# Nanobody design against a bacterial HTH cro/C1-type domain-containing protein

The target is an HTH cro/C1-type domain-containing protein: MNMCNPPHPGEFITEIYLEPNGISGRHLAEKLGVAPSTLSRVLRSTYRVSPEMALRLSVAAGRSPESWLAMQGVYDLQVARRHVDLGQVGKLVFS

The starting nanobody, numbered sequentially along its chain, is: QVQLQESGGGLVQAGGSLRLSCTTSGFTSRWSTNSWFRQAPGEEREFVGAIGYSDGSTDYADSVKGRFTISRDNAKNTFYLQMNSLKTEDTAVYYCAKALYVPDPSRPLFMDYWGQGTQVTVSS

The two are predicted to dock like this:
Amino acid sequence: MNMCNPPHPGEFITEIYLEPNGISGRHLAEKLGVAPSTLSRVLRSTYRVSPEMALRLSVAAGRSPESWLAMQGVYDLQVARRHVDLGQVGKLVFS
Amino acid sequence: QVQLQESGGGLVQAGGSLRLSCTTSGFTSRWSTNSWFRQAPGEEREFVGAIGYSDGSTDYADSVKGRFTISRDNAKNTFYLQMNSLKTEDTAVYYCAKALYVPDPSRPLFMDYWGQGTQVTVSS
């Protein structure tokens, strides 16, 4: 199943957890135990969710850490597919 | 507060057809996926198929490909499982499920919400 315009985790956090519940980024940063600036960069989609952040998110907001990392990976692949030229990539020959 | 309710289960003869409905309420994201799972007595919950809320893309378990079709009516907040050419092996409780985002819709662990289930019994 291919998703058109998969979310960055920051986008997902904002639309699913923050906006519907009236929760601020600062409040979430406090629950996560991170600097507000660190979380702000994730929410603006300029930072990737690290494994440590995925663990913190799973405790504070829910979902498994694997789900958070998979969301990041799907987003990154979508972005890379738009820019990476695979035409000169060859297959290894195994003997 | 998301709720799901299945309907349309029942008794059907092998080779027959049945259509299940799942009506949803509550929050939906543009990344949501709606899925069908089934569980026979004494077995683990098995993936049947899934449909994406926004793009309508589908995915099916190999055991049901070509026989089952998932569709949706977003205006009615309902998605469907059309089951054709039913076999006795299809006998199970069928569950609808929803994820607000899922990297792999075949994994029950990734579903956020579940319906209560509807029984489908296929007799020979």

All structures and shifts in binding described here are predictions, not measurements.

## The binder loops and the target's N-terminal region

The predicted binding call for the first step, Pro105→Ile in the binder's CDR3, is a gain. Proline has no stable contact, whereas isoleucine lies against target Met1 and Met3, plausibly a good match for its branched hydrocarbon. Binder Tyr101 picks up target Pro6, although both it and binder Trp31 leave Met3, and Trp31 loses its hydrogen bond to the target's Asn5 backbone. This variant becomes the baseline.

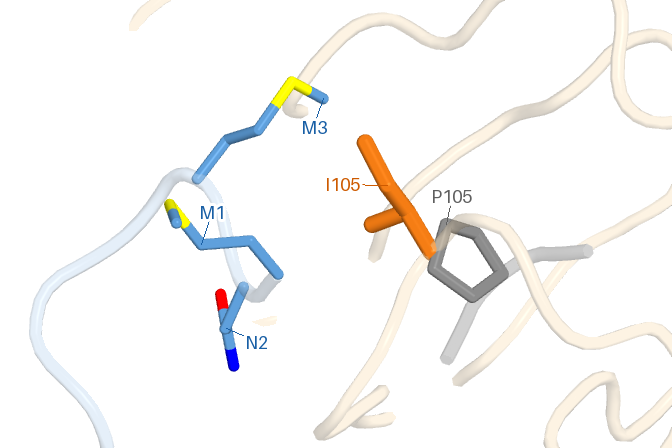
Pro105→Ile beside target Met1, Asn2 and Met3, with the old side chain gray, the new one orange and target residues blue. Each close-up shows one of several predicted models, with close polar atoms joined by dashes; the text counts only contacts that most of the models share.

The next step is Trp31→Phe/Leu100→Tyr, and the computed outcome is a steep decline. In the baseline, Trp31 of CDR1 rests among target Pro7, Glu11, Phe12, Glu15 and Ile16, and Leu100 of CDR3 also meets Phe12. The variant cannot be placed reliably. A smaller ring may underfill this site, or tyrosine may crowd it.

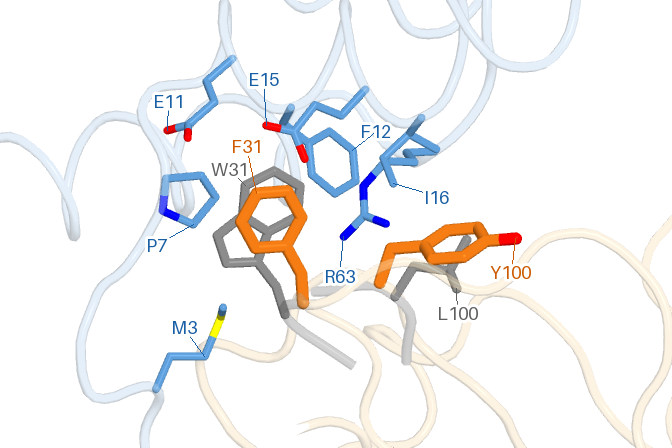
Trp31→Phe/Leu100→Tyr near target Pro7, Glu11, Phe12, Glu15 and Ile16.

The modelled interaction of Ser57→Lys/Tyr101→Glu loses strength against the baseline. Lysine in CDR2, like serine, only grazes target Met3. Glutamate in CDR3 keeps the tyrosine's contacts with target Pro7, Phe12 and Met71 and its backbone hydrogen bond to Arg63, but gives up Asn2 and Pro6. Its new salt bridge to Arg63 may not repay the cost of putting a charge among nonpolar groups, though the lysine could also contribute.

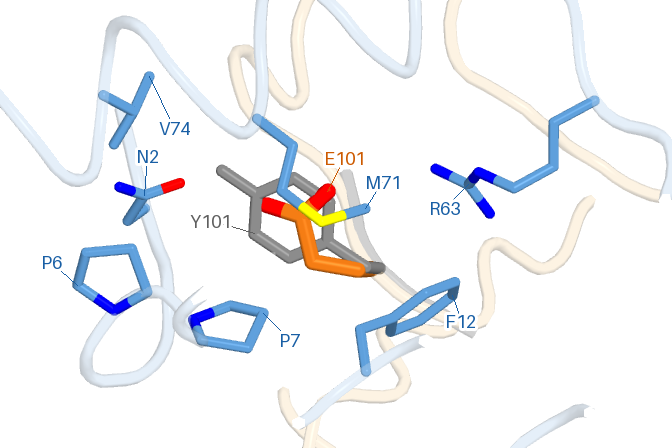
Tyr101→Glu near target Pro6, Pro7, Phe12, Arg63 and Met71.

Tyr101→Trp/Asp112→Lys seems to leave predicted affinity intact. Tryptophan trades target Asn2 and Pro6 for Ala70 and Val74, while the lysine, also in CDR3, removes a salt bridge to target Arg63. Binder Leu100 and Phe110 lose target Phe12 and Ser67, respectively. Gains and losses may cancel, and the baseline stands.

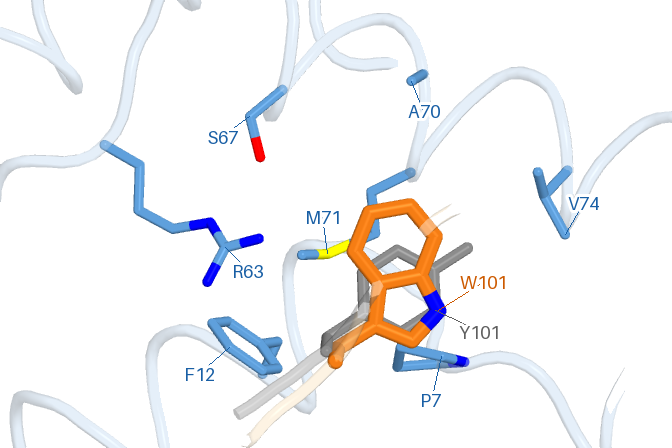
Tyr101→Trp near target Pro7, Phe12, Ala70, Met71 and Val74.

## Around target Arg63, Met3 and Ile16

Variant Asp112→Phe, modelled against the target, shows a loss in affinity. The ring lies against target Arg63 in place of the salt bridge, and binder Tyr101 loses target Pro6. Binder Ser29 and Thr33 gain target Ile16 and Met1, respectively, and the Trp31 hydrogen bond returns, but these apparently do not compensate.

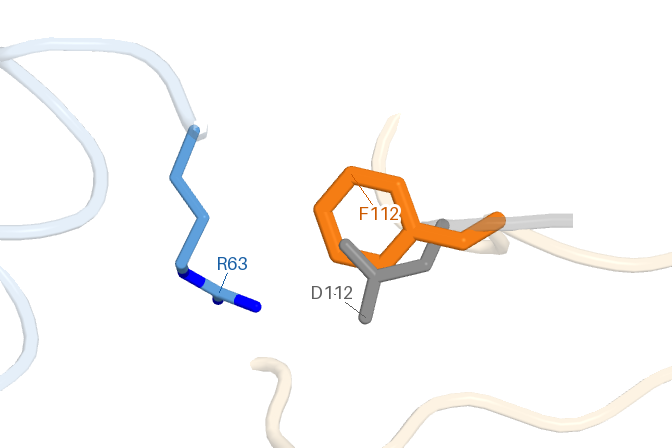
Asp112→Phe beside target Arg63.

For Ser57→Thr, the computed call is no real difference. Threonine's extra methyl group turns a glancing approach to target Met3 into packing, perhaps too small an addition to matter. The change is not kept.

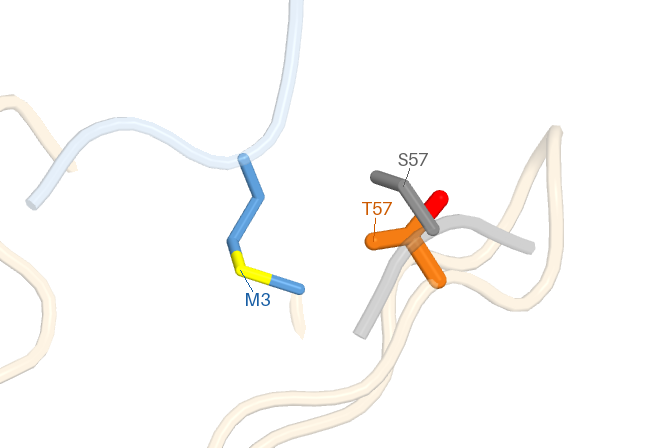
Ser57→Thr beside target Met3.

The predicted binding call for Ser29→Glu, in CDR1, is a loss. Glutamate settles against target Ile16, which serine only brushes, but binder Phe27 loses both Ile16 and target Pro20. A charged side chain is probably a poor replacement for an aromatic ring on this hydrophobic patch.

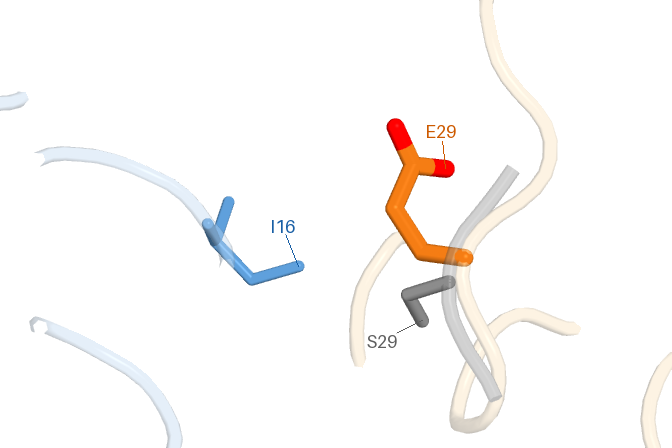
Ser29→Glu beside target Ile16.

With Trp31→Leu/Ser57→Phe, the expected outcome for binding is a sharp decline. No dependable complex emerges, so the new contacts are unknown. Leucine probably cannot cover the target surface that tryptophan spans from Pro7 to Ile16, although added bulk near target Met3 may also interfere.

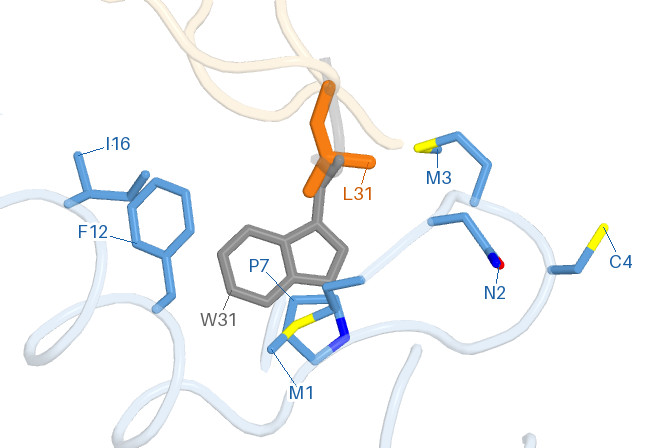
Trp31→Leu near target Met3, Pro7, Phe12 and Ile16.

The modelled interaction of Asp55→Gln gains strength over the baseline. This CDR2 aspartate skims target Met3 and Cys4, while glutamine holds no lasting contact. Binder Tyr101 gains Cys4, and binder Ile105 loses target Met1. The contacts do not clearly explain the gain, though removing a charge beside an uncharged stretch of the target may help. Gln55 is carried forward.

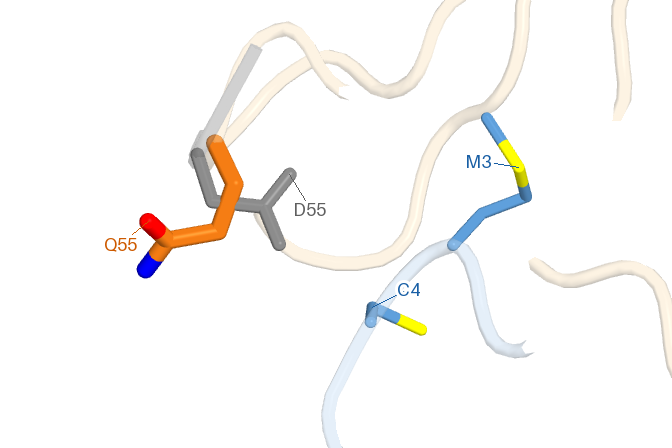
Asp55→Gln beside target Met3 and Cys4.

On this new baseline, Asp112→Phe seems to diminish predicted affinity greatly. The change again removes the carboxylate that pairs with target Arg63, and this time no reliable binding arrangement is found. The salt bridge appears to matter in this sequence context.

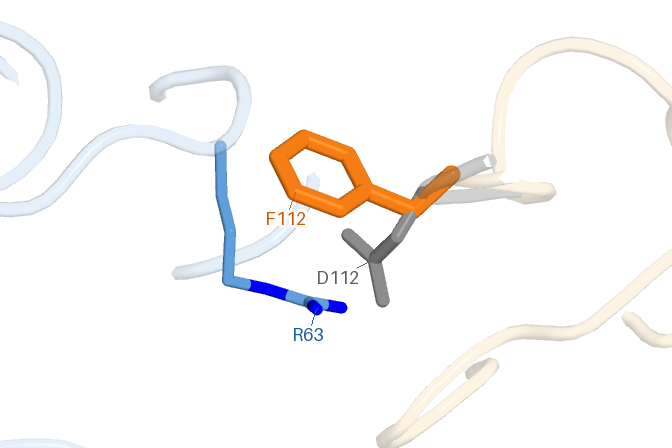
Asp112→Phe with target Arg63.

## CDR3 and CDR2 along the target surface

Variant Tyr101→Glu/Ile105→Leu shows a large loss in computed affinity. The baseline tyrosine touches target Cys4, Pro6, Pro7, Phe12 and Met71, and the isoleucine touches target Met3, but the variant's placement is uncertain. The earlier decline with Glu101 casts suspicion on the missing ring, although neither step isolates it.

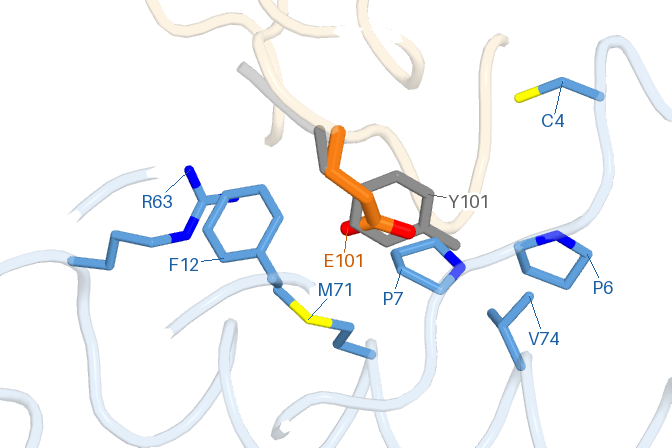
Tyr101→Glu near target Cys4, Pro6, Pro7, Phe12 and Met71.

For Gly52→Ser/Met111→Tyr, the predicted call is essentially no difference. Serine in CDR2 rests on target Met3, which glycine scarcely reaches, while neither residue at CDR3 position 111 engages the target consistently. The interface changes little, and the pair is set aside.

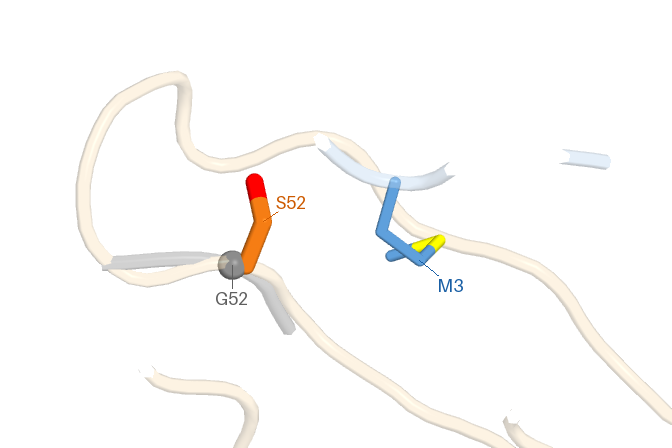
Gly52→Ser beside target Met3.

The computed binding call for Leu109→Ile is no appreciable change. This CDR3 leucine leans on target Glu66 and isoleucine does not, suggesting that a hydrocarbon contact with this acidic residue contributes little. Leucine stays.

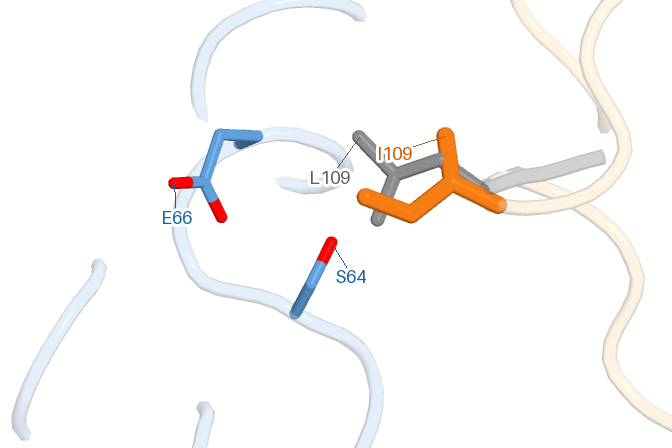
Leu109→Ile beside target Ser64 and Glu66.

The binder next receives Ser57→Asn/Tyr101→Arg, and the predicted outcome is a decline. Asn57 hydrogen-bonds to target Asn2, where serine merely grazed Met3. Arg101 keeps target Pro7 and Phe12 but leaves Cys4, Pro6, Arg63 and Met71, instead meeting Ile16, hydrogen-bonding to Asn5 and forming salt bridges with Glu11 and Glu15. The binder shifts and gains further contacts, yet its Arg30 loses those same glutamates and its Phe27 loses Ile16. The new interactions thus seem to come at the expense of established ones.

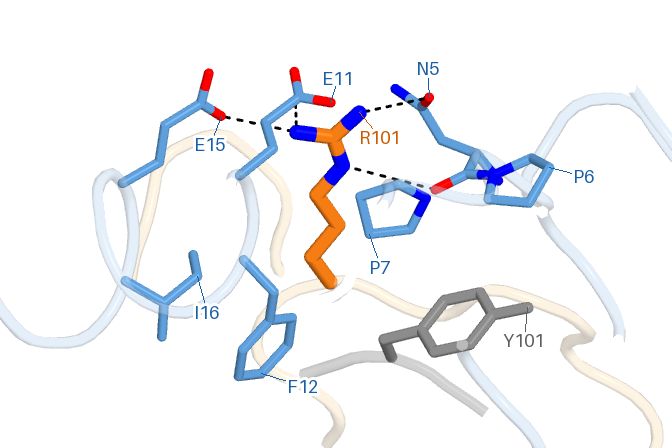
Tyr101→Arg near target Asn5, Glu11, Phe12, Glu15 and Ile16.

The modelled interaction of Gly52→Ser alone roughly keeps the strength of the baseline. Serine again makes fuller contact with target Met3, and binder Ile105 regains target Met1. Small additions at this possibly mobile chain end may be worth little, and glycine is retained.

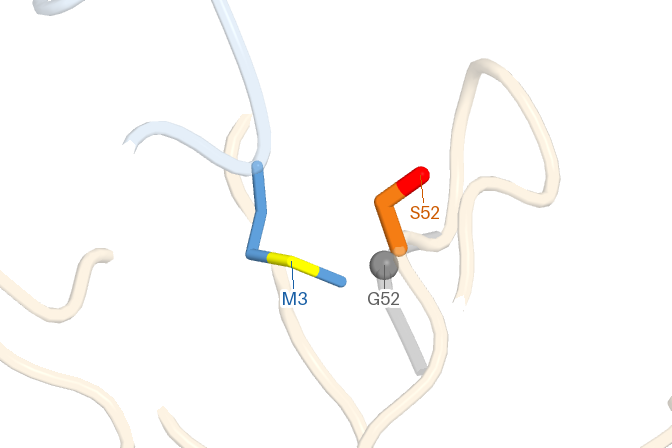
Gly52→Ser with target Met3.

Ser57→Thr/Val102→Ala seems to enhance predicted affinity. Threonine lies against target Met1 and Met3, while CDR3 position 102 has no persistent contact before or after. Binder Thr33 gains Met3, and binder Phe110 loses target Glu66. Since Thr57 alone is neutral on an earlier baseline, the benefit may involve alanine letting CDR3 settle differently, or the presence of Gln55. Both changes join the baseline.

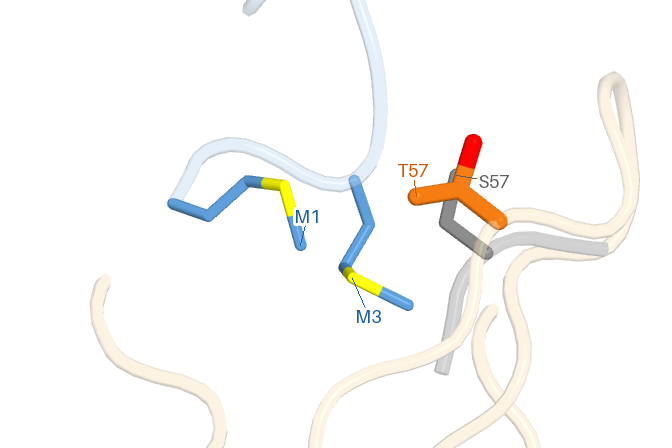
Ser57→Thr beside target Met1 and Met3.

## The surfaces around target Ser67 and Phe12

Variant Met111→Tyr/Asp112→Phe, modelled against the target, shows a gain in affinity. Phe112 gives up the salt bridge but spreads across target Arg63, Ser64 and Ser67. Tyr111, like methionine, has no steady partner on the target, and binder Thr33 loses target Met3. Phe112 alone is unfavorable on earlier baselines, so the neighboring tyrosine, the intervening changes or both may help seat its ring. The pair is kept.

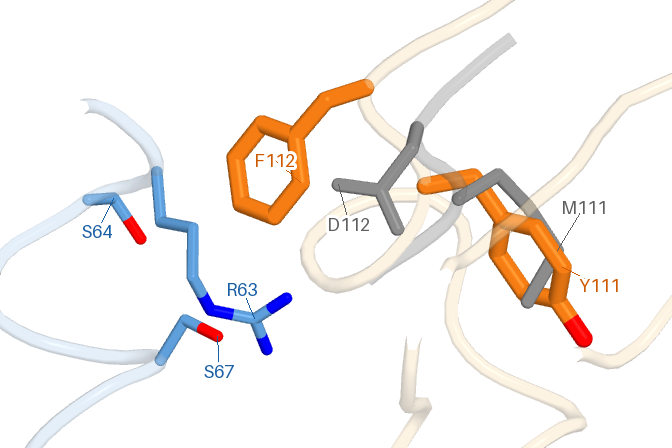
Met111→Tyr/Asp112→Phe beside target Arg63, Ser64 and Ser67.

For Trp31→His, the predicted call is far worse. Tryptophan covers target Cys4, Pro7, Glu11, Phe12, Glu15 and Ile16, whereas the histidine variant has no trustworthy placement. This step isolates position 31 and, in line with the phenylalanine and leucine variants, suggests that the site needs the broad, largely nonpolar indole ring.

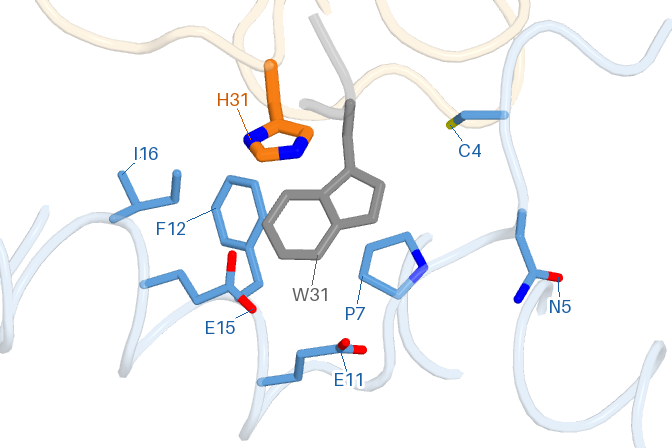
Trp31→His laid onto the baseline's pose, near target Pro7, Glu11, Phe12, Glu15 and Ile16.

## What the target asks of a binder

The best design carries Asp55→Gln/Ser57→Thr/Val102→Ala/Pro105→Ile/Met111→Tyr/Asp112→Phe. It is predicted to bind far better than the starting nanobody, with a confidently modelled interface.

Its sequence is: QVQLQESGGGLVQAGGSLRLSCTTSGFTSRWSTNSWFRQAPGEEREFVGAIGYSQGTTDYADSVKGRFTISRDNAKNTFYLQMNSLKTEDTAVYYCAKALYAPDISRPLFYFYWGQGTQVTVSS

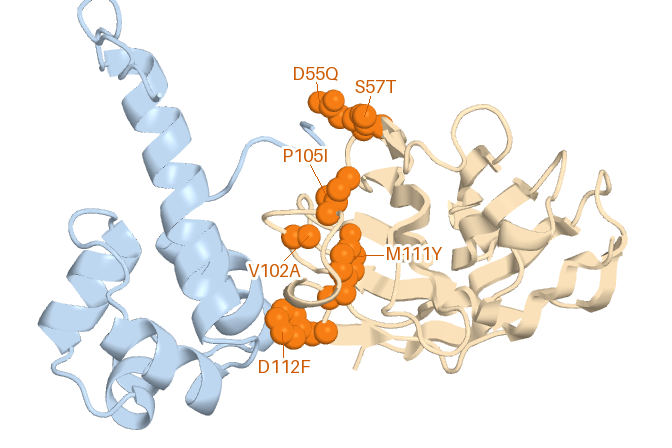
The whole final complex, with the target pale blue, the binder pale orange and side chains that differ from the start as orange spheres.

The predictions favor an aromatic core, with binder Trp31 and Tyr101 sharing target Pro7 and Phe12. Position 31 appears to need tryptophan, while position 101 may accept either tyrosine or tryptophan. Around this core, binder Phe27 covers target Ile16 and Pro20, and binder Arg30 pairs with target Glu11 and Glu15. The binder's nonpolar Leu100, Pro103 and Phe110 extend the interface over target Phe12, Ser67 and Ala70.

Near the target's N-terminal methionines, the predictions favor isoleucine at binder position 105, glutamine over aspartate at 55, and threonine at 57 together with alanine at 102. Opposite target Arg63, they prefer aspartate to phenylalanine at 112 except in the design that also carries Thr57, Ala102 and Tyr111. They argue against smaller residues at 31 and glutamate at 29 and, on the evidence of paired changes, against a charge at 101. Above all, they discourage gaining new contacts at the cost of those made by binder Phe27 and Arg30.